Designing a minibinder against a halobacterial monooxygenase

The target is an antibiotic biosynthesis monooxygenase from Halobacteria: MIVLHAVFPINPDKLDEALDLAETMVEASNEEPGVINYRAATDVGAGNLLRFFEQYEDAAAMEAHVESDHFEEFEAALPDLLAGDPDITRFDVESVSDVEL

Its site spans helices, strands and a loop, mixing nonpolar and acidic side chains. We start from this helical, 92-residue minibinder: DELIEEFVEELAEGGSGAYEVLRRWFREKSVPGASDEESYKEAWLRRFRLIMYAISSSELRAAIEALERGEISREEFRRIALEYLEEALARR

Computed backbone of the complex, before any changes:
């Protein structure tokens, strides 16, 4: 399993537009084969930090996501939305367990 | 393409820290000849796409690991990486 944590610093004047695009990204990405979970959130202390939490079955699923139409649309908008450079971290995960409460 | 060749050289230099080197590369490189907003955006997108393929590609990841372990030469890595990235960007 592969996990990505991506952070996009958004220009505050563009935040509403960025959040709309992020919602579309979340909805379309969760329909992809091999995407386990795809979520977006903002930071409590810095509401212009748009964070994606992405879980993929394997590298092939992640490569297919990068080539998707919805990723391409989000990607094309980034130069207009960003206040700074993205920060992306990849985690190679060997096991996952749900904690039942 | 000079951008792709430069990116591949940075990727080879990074070894086990290749993705950290790529983030610095992304921040430090100016856009050659970009004198207007549209040219800047296009160059920014090309650089971002290279990074996304480097992060997501099983072939590039395997090549980076093989280079780090000394299983392939830097020249073999360069050939593999250039061929992959040129094909990937051509699909876009």
């Amino acid at each position: 399993m592969i996990v990505l944590h991506a952070v996009f610093p958004i220009n505050p004047d563009k935040l509403d537009e960025a959040l709309d695009l992020a919602e579309t990204m979340v909805e379309a990405s969760n329909e992809e084969p091999g995407v386990i979970n795809y979520r977006a959130a903002t930071d409590v202390g810095a509401g212009n930090l748009l964070r994606f939490f992405e879980q993929y079955e394997d590298a092939a699923a992640m490569e297919a996501h990068v080539e998707s139409d919805h990723f391409e649309e989000f990607e094309a908008a980034l130069p207009d939305l960003l206040a700074g450079d993205p920060d992306i971290t990849r985690f190679d995960v060997e096991s996952v367990s749900d904690v039942e409460l | 393409d000079e951008l792709i060749e430069e990116f591949v050289e940075e990727l080879a230099e990074g070894g086990s820290g290749a993705y950290e080197v790529l983030r610095r590369w992304f921040r430090e490189k100016s856009v050659p000849g970009a004198s207007d907003e549209e040219s800047y955006k296009e160059a920014w997108l090309r650089r971002f796409r290279l990074i996304m393929y480097a992060i997501s590609s099983s072939e590039l990841r395997a090549a980076i690991e093989a280079l780090e372990r000394g299983e392939i030469s830097r020249e073999e890595f360069r050939r593999i990486a250039l061929e992959y990235l040129e094909e990937a960007l051509a699909r876009r």

Every structure and effect on binding here is computed, reflecting a prediction model's judgment of the interface rather than a measurement. Each design is built from the current lead and compared with it. Swapped residues belong to the binder, and their contact partners to the target.

1. What happens if we swap Tyr84 to Leu, Arg91 to Lys and Arg92 to Tyr, where the originals bond to target Glu63, Glu67, and Val66 and Glu75, respectively? The design ranks lower. Lys91 keeps its salt bridge, but Leu84 and Tyr92 make no lasting contact, probably explaining the drop.

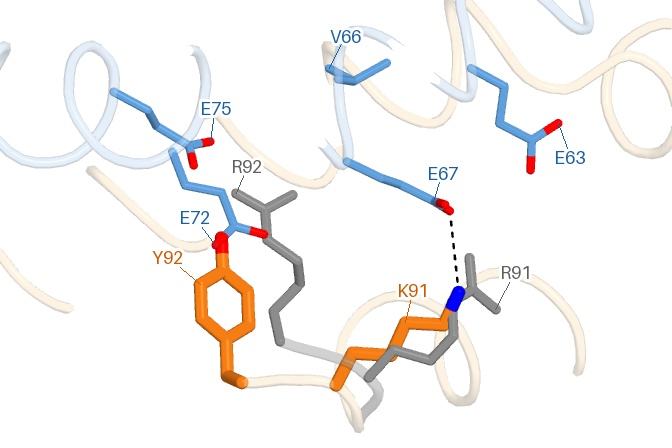
Arg92 to Tyr and Arg91 to Lys (old gray, new orange) beside target Glu67 and Glu75 (blue). Throughout, dashed lines are the polar contacts of just the one model drawn; some don't hold up in repeat predictions, and the text doesn't count them.

2. Phe26 rests against target Asp85 and Pro86, and Ser56 against Met62 and Glu63, so what follows from Phe26 to Gln and Ser56 to Ala? Predicted binding is about unchanged, and the start remains the current lead. Gln26 hydrogen-bonds to the Ile88 backbone and Ala56 keeps Met62, perhaps an even trade.

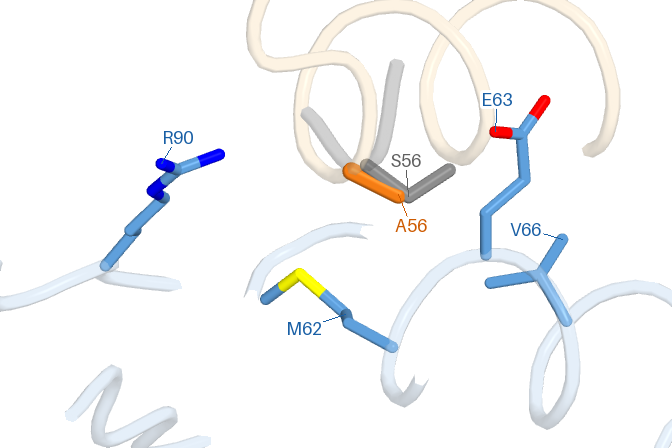
Ser56 to Ala beside target Met62 and Glu63.

3. What about Ser56 to Ala with Arg23 to Lys and Ser58 to Asp, where Arg23 bonds to target Asp87 and Ile88 and Ser58 grazes Ala59 and Ala60? This ranks higher and becomes the current lead. Lys23 keeps the Asp87 salt bridge, while Asp58 forms one with Arg90, a plausible source of the gain, though not tested alone.

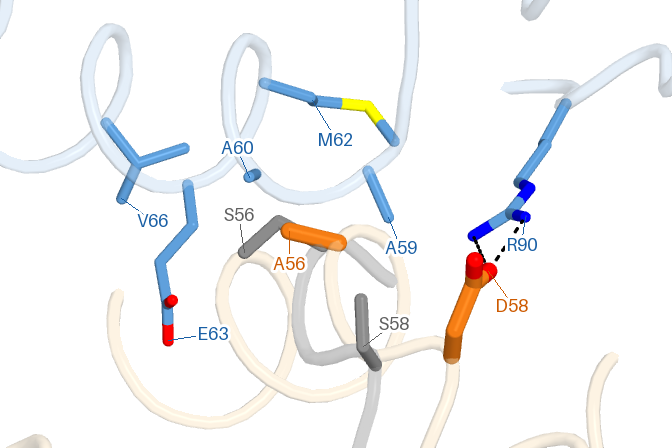
Ser56 to Ala and Ser58 to Asp near target Ala59, Met62 and Arg90.

4. How do Phe26 to Gln, Tyr40 to Phe and Arg61 to Tyr fare, given that Tyr40 has no stable partner and Arg61 pairs with target Asp92 beside the like-charged Arg90? They are expected to hurt. Gln26 bonds to the Ile88 backbone, and Tyr61 lies against Arg90 without the salt bridge. These contacts leave the cause unclear.

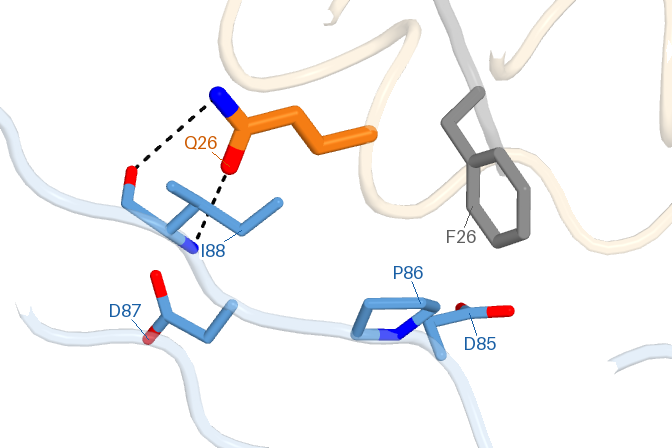
Phe26 to Gln beside target Asp85, Pro86 and Ile88.

5. What if Phe26 to Gln and Arg61 to Tyr come with Leu22 to Ile, also off the interface? Binding is predicted to strengthen, and all three carry forward. Gln26 both bonds to and packs against target Ile88, while binder Lys23 gains hydrogen bonds to Ile88 and Thr89. Only positions 22 and 40 differ from design 4, suggesting an indirect effect through the binder's own packing.

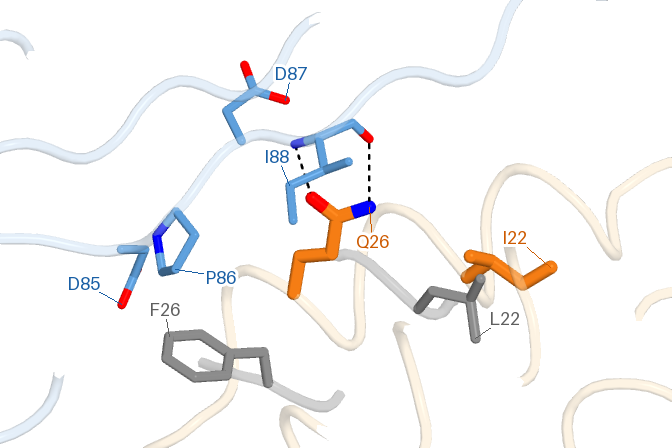
Phe26 to Gln and Leu22 to Ile, with target Asp87 and Ile88.

6. Gln26 holds target Ile88, Ile55 covers Met62, Ile88 and Arg90, and Arg92 engages Val66, Glu72 and Glu75, so what do Gln26 to Asn, Ile55 to Val and Arg92 to Tyr do? The design ranks far lower. Asn26 keeps its contacts, but Val55 trades Met62 and Ile88 for Leu4, and Tyr92 disengages. Lost packing and charge pairing may both contribute.

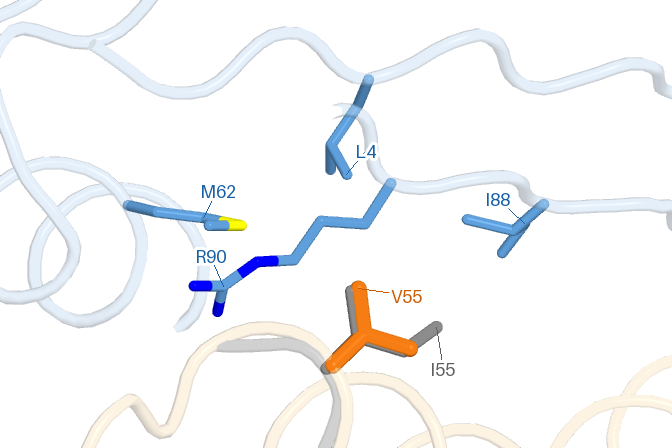
Ile55 to Val among target Leu4, Met62, Ile88 and Arg90.

7. With Ala56 against target Met62 and Glu63, and Tyr61 against Arg90, what comes of Ala56 to Pro, Tyr61 to Phe and Arg92 to Glu? They are predicted to destabilize the complex greatly. Pro56 keeps only Met62, and the other two lose contact. Proline probably strains the helix, while glutamate cannot pair with the target's acids.

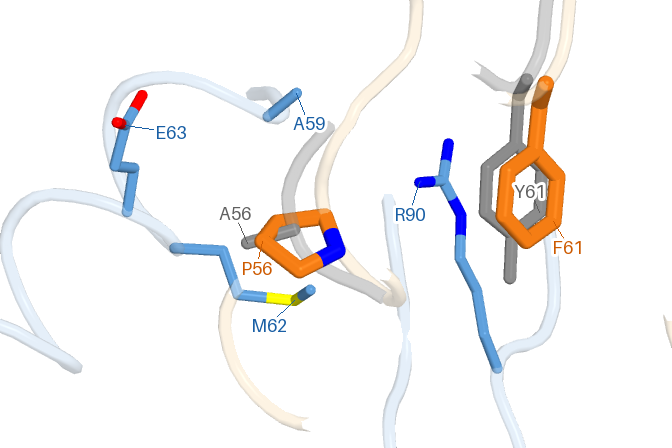
Ala56 to Pro and Tyr61 to Phe near target Met62 and Arg90.

8. What of Gln26 to Lys, Lys29 to Leu and Pro32 to Glu, where Gln26 holds target Ile88, Lys29 brushes Asp85 and Pro86, and Pro32 has no regular partner? By the model, binding is much less likely. Leu29 meets Pro86 and Lys26 keeps only the backbone bond, while binder Lys23 loses its bonds, perhaps repelled by the new lysine nearby.

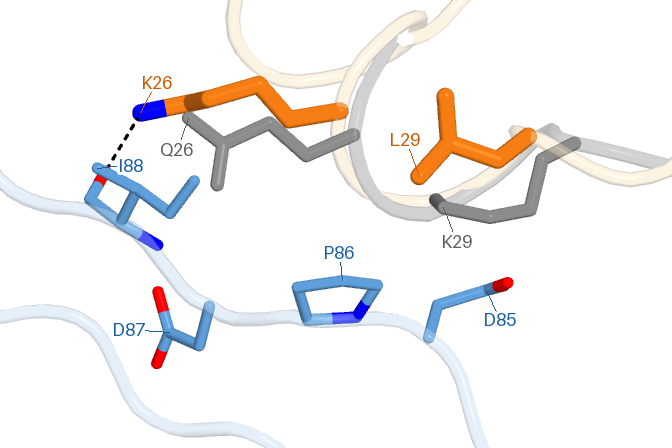
Gln26 to Lys and Lys29 to Leu beside target Pro86 and Ile88.

9. Glu37 sits near target Asp80, Leu45 covers Glu75, Ala76 and Pro79, and Arg91 pairs with Glu63 and Glu67, so how do Glu37 to Tyr, Leu45 to Tyr and Arg91 to Asn compare? They rank lower. Both tyrosines find hydrogen bonds, but Asn91 loses the salt bridges, which may outweigh those gains.

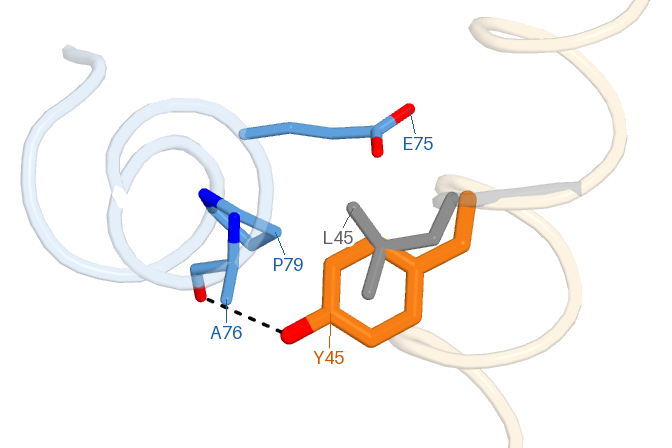
Leu45 to Tyr beside target Glu75, Ala76 and Pro79.

10. What should we expect from Lys23 to Glu, Arg27 to Phe and Tyr84 to Phe, when Lys23 bonds to target Asp87, Ile88 and Thr89, Arg27 skims Asp85, and Tyr84 bonds to Glu63? Predicted binding weakens sharply. Phe27 reaches Asp87, but Glu23 probably repels that same acid, and Phe84 lacks the hydroxyl that held Glu63.

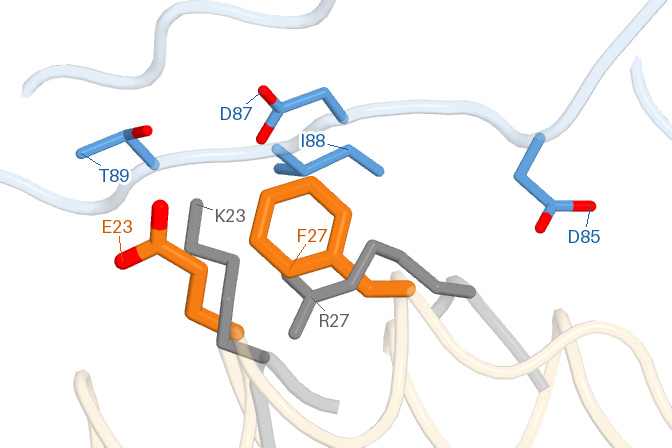
Lys23 to Glu and Arg27 to Phe near target Asp87 and Thr89.

11. Arg49 pairs with target Glu75, and Arg91 with Glu63 and Glu67, so where do Arg49 to Lys and Arg91 to Glu leave us? The pair is expected to hurt. Lys49 bridges Glu72 and Glu75, whereas Glu91 loses its partners, making the charge reversal the likelier cause.

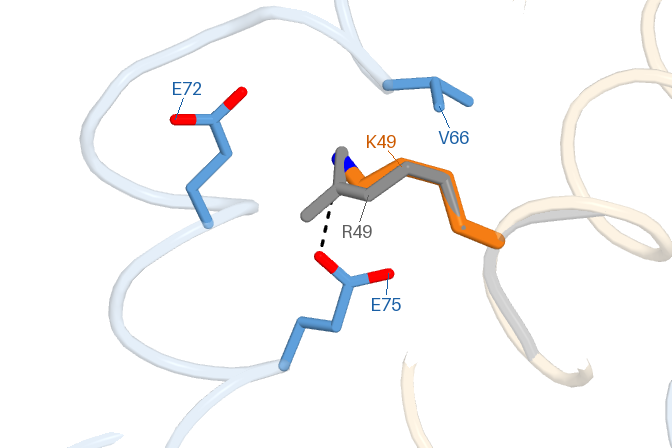
Arg49 to Lys beside target Glu72 and Glu75.

12. What happens with Lys23 to Tyr, at target Asp87, and Phe48 to Asn, amid Phe8, Phe71, Glu75, Leu78 and Ile88? This design ranks far lower. Tyr23 hardly reaches the target, and Asn48 offers only a hydrogen bond to Glu75, probably a poor substitute for a ring filling a nonpolar pocket.

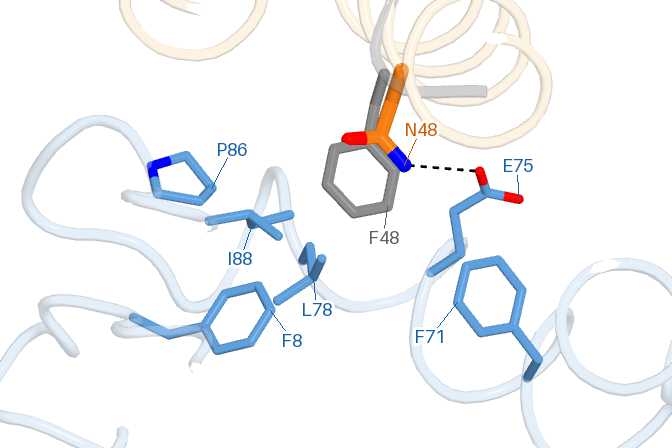
Phe48 to Asn among target Phe8, Phe71, Leu78 and Ile88.

13. Lys41 touches target Pro79 and pairs with Asp80, while Leu45 spans Glu75, Ala76 and Pro79, so what about Lys41 to Trp, Leu45 to Asn and Arg92 to Ile? A much less stable complex is predicted. Trp41 and Asn45 touch only Pro79, and Ile92 lets go, suggesting a cost in both salt bridges and packing.

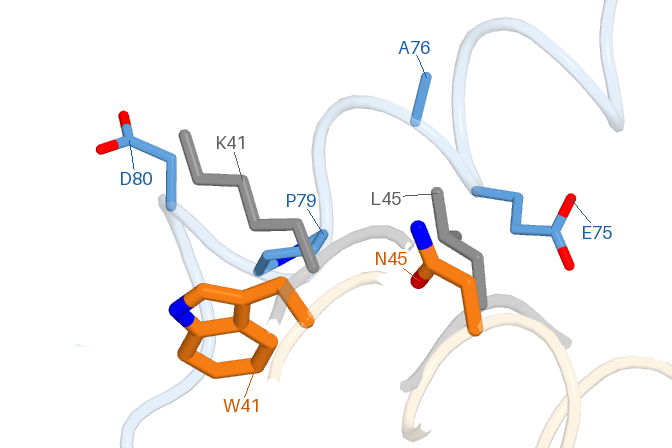
Leu45 to Asn and Lys41 to Trp near target Pro79 and Asp80.

14. What if Lys41 to Trp comes with Arg27 to Ala, at the fringe of target Asp85, and Glu37 to Gly, near Asp80? The design ranks lower. Gly37 removes a like-charge pairing, but Trp41 again forfeits the Asp80 salt bridge. That loss, or glycine loosening the helix, could be responsible.

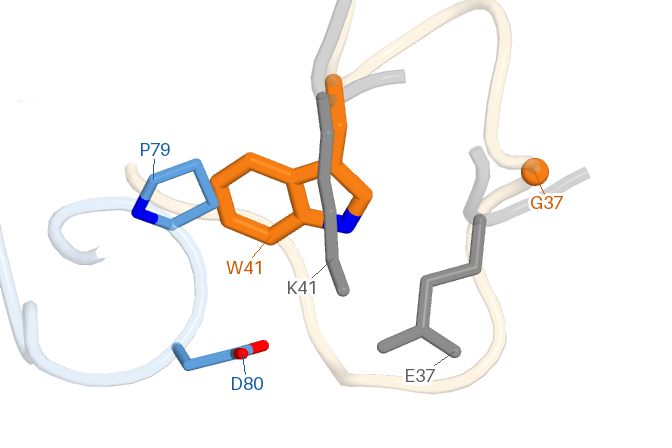
Lys41 to Trp and Glu37 to Gly beside target Pro79 and Asp80.

15. How do Arg27 to Lys, Tyr61 to Phe and Arg91 to Tyr fare at positions facing target Asp85, Arg90, and Glu63 and Glu67, respectively? The model makes binding less likely. Lys27 settles against Asp85 and Phe61 stays on Arg90, so suspicion falls on the salt bridges Tyr91 cannot make.

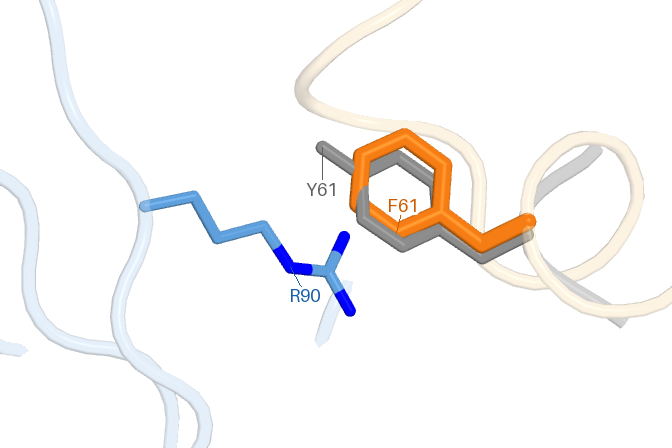
Tyr61 to Phe beside target Arg90.

16. With Ile55 on target Met62, Ile88 and Arg90, Tyr84 on Glu63, and Arg92 on Glu72 and Glu75, what follows from Ile55 to Glu, Tyr84 to Glu and Arg92 to Lys? They are expected to hurt badly. Of their contacts, only the backbone bond from position 55 to Arg90 survives. Added acids probably suit this site poorly, and lysine may lack arginine's reach.

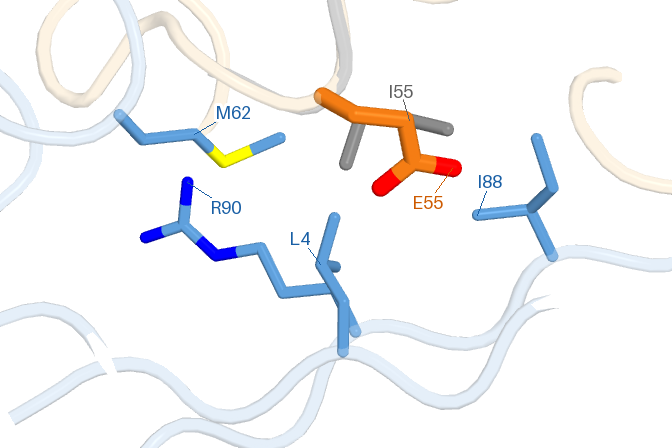
Ile55 to Glu among target Met62, Ile88 and Arg90.

17. Ala56 touches target Met62 and Glu63, and Asp58 pairs with Arg90, so what do Ala56 to Gln, Asp58 to Pro and Arg91 to Val bring? The design ranks far lower. Gln56 reaches Leu4 and Val66, and Pro58 reaches Glu63, but this packing apparently cannot replace the salt bridges lost at positions 58 and 91.

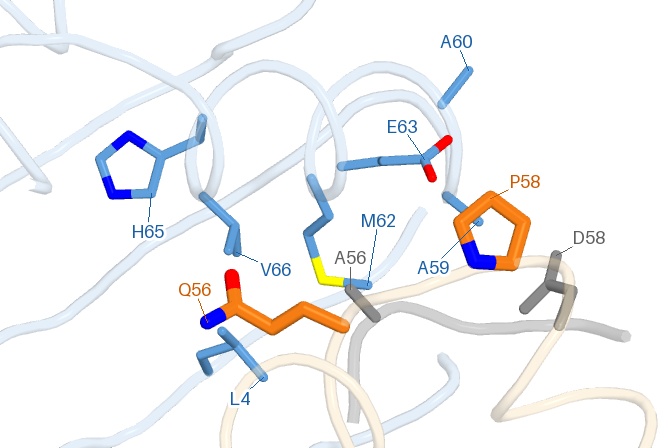
Ala56 to Gln and Asp58 to Pro near target Ala59, Met62 and Val66.

18. What comes of Lys29 to Leu and Leu89 to Met, where Lys29 brushes target Asp85 and Pro86 and Leu89 has no lasting contact? Binding is predicted to strengthen, making this the current lead. Leu29 packs against Pro86 as binder Trp44 leaves it, and Met89 stays off the interface. Leucine plausibly suits the nonpolar proline ring, though neither swap is tested alone.

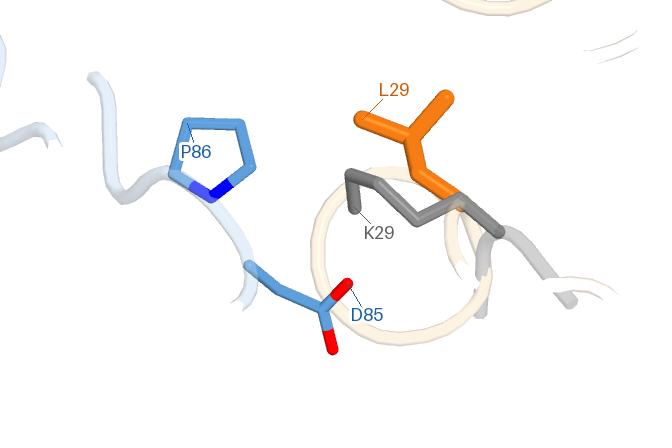
Lys29 to Leu beside target Asp85 and Pro86.

Design 18 is the best overall, ranking far above the start with a confidently predicted interface. It carries Leu22 to Ile, Arg23 to Lys, Phe26 to Gln, Lys29 to Leu, Ser56 to Ala, Ser58 to Asp, Arg61 to Tyr and Leu89 to Met: DELIEEFVEELAEGGSGAYEVIKRWQRELSVPGASDEESYKEAWLRRFRLIMYAIASDELYAAIEALERGEISREEFRRIALEYLEEAMARR

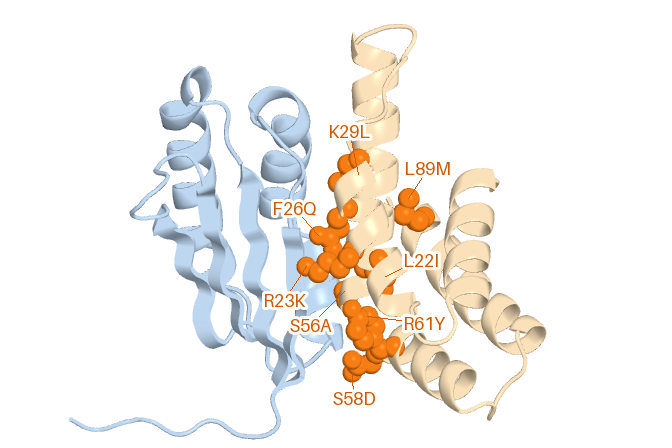
The final complex, with the target pale blue, the binder pale orange and changed side chains as orange spheres.

What, then, does this target want? The predictions favor a nonpolar helix face, with binder Trp44, Leu45, Phe48, Met52 and Ile55 covering the patch around target Met62, Phe71, Leu78, Pro79 and Ile88. Around it they favor complementary charges: binder Lys23, Lys41, Arg49, Arg91 and Arg92 against the target's acids, and Asp58 against target Arg90. Binder Gln26 and Tyr84 add hydrogen bonds, and Leu29 covers target Pro86.

Because the swaps come in groups, single-position lessons remain inferences. Still, the predictions argue against replacing binder Arg91 or Arg92, facing target acids with more acids, putting smaller or polar side chains at binder positions 48 and 55, and introducing proline into the contacting helices.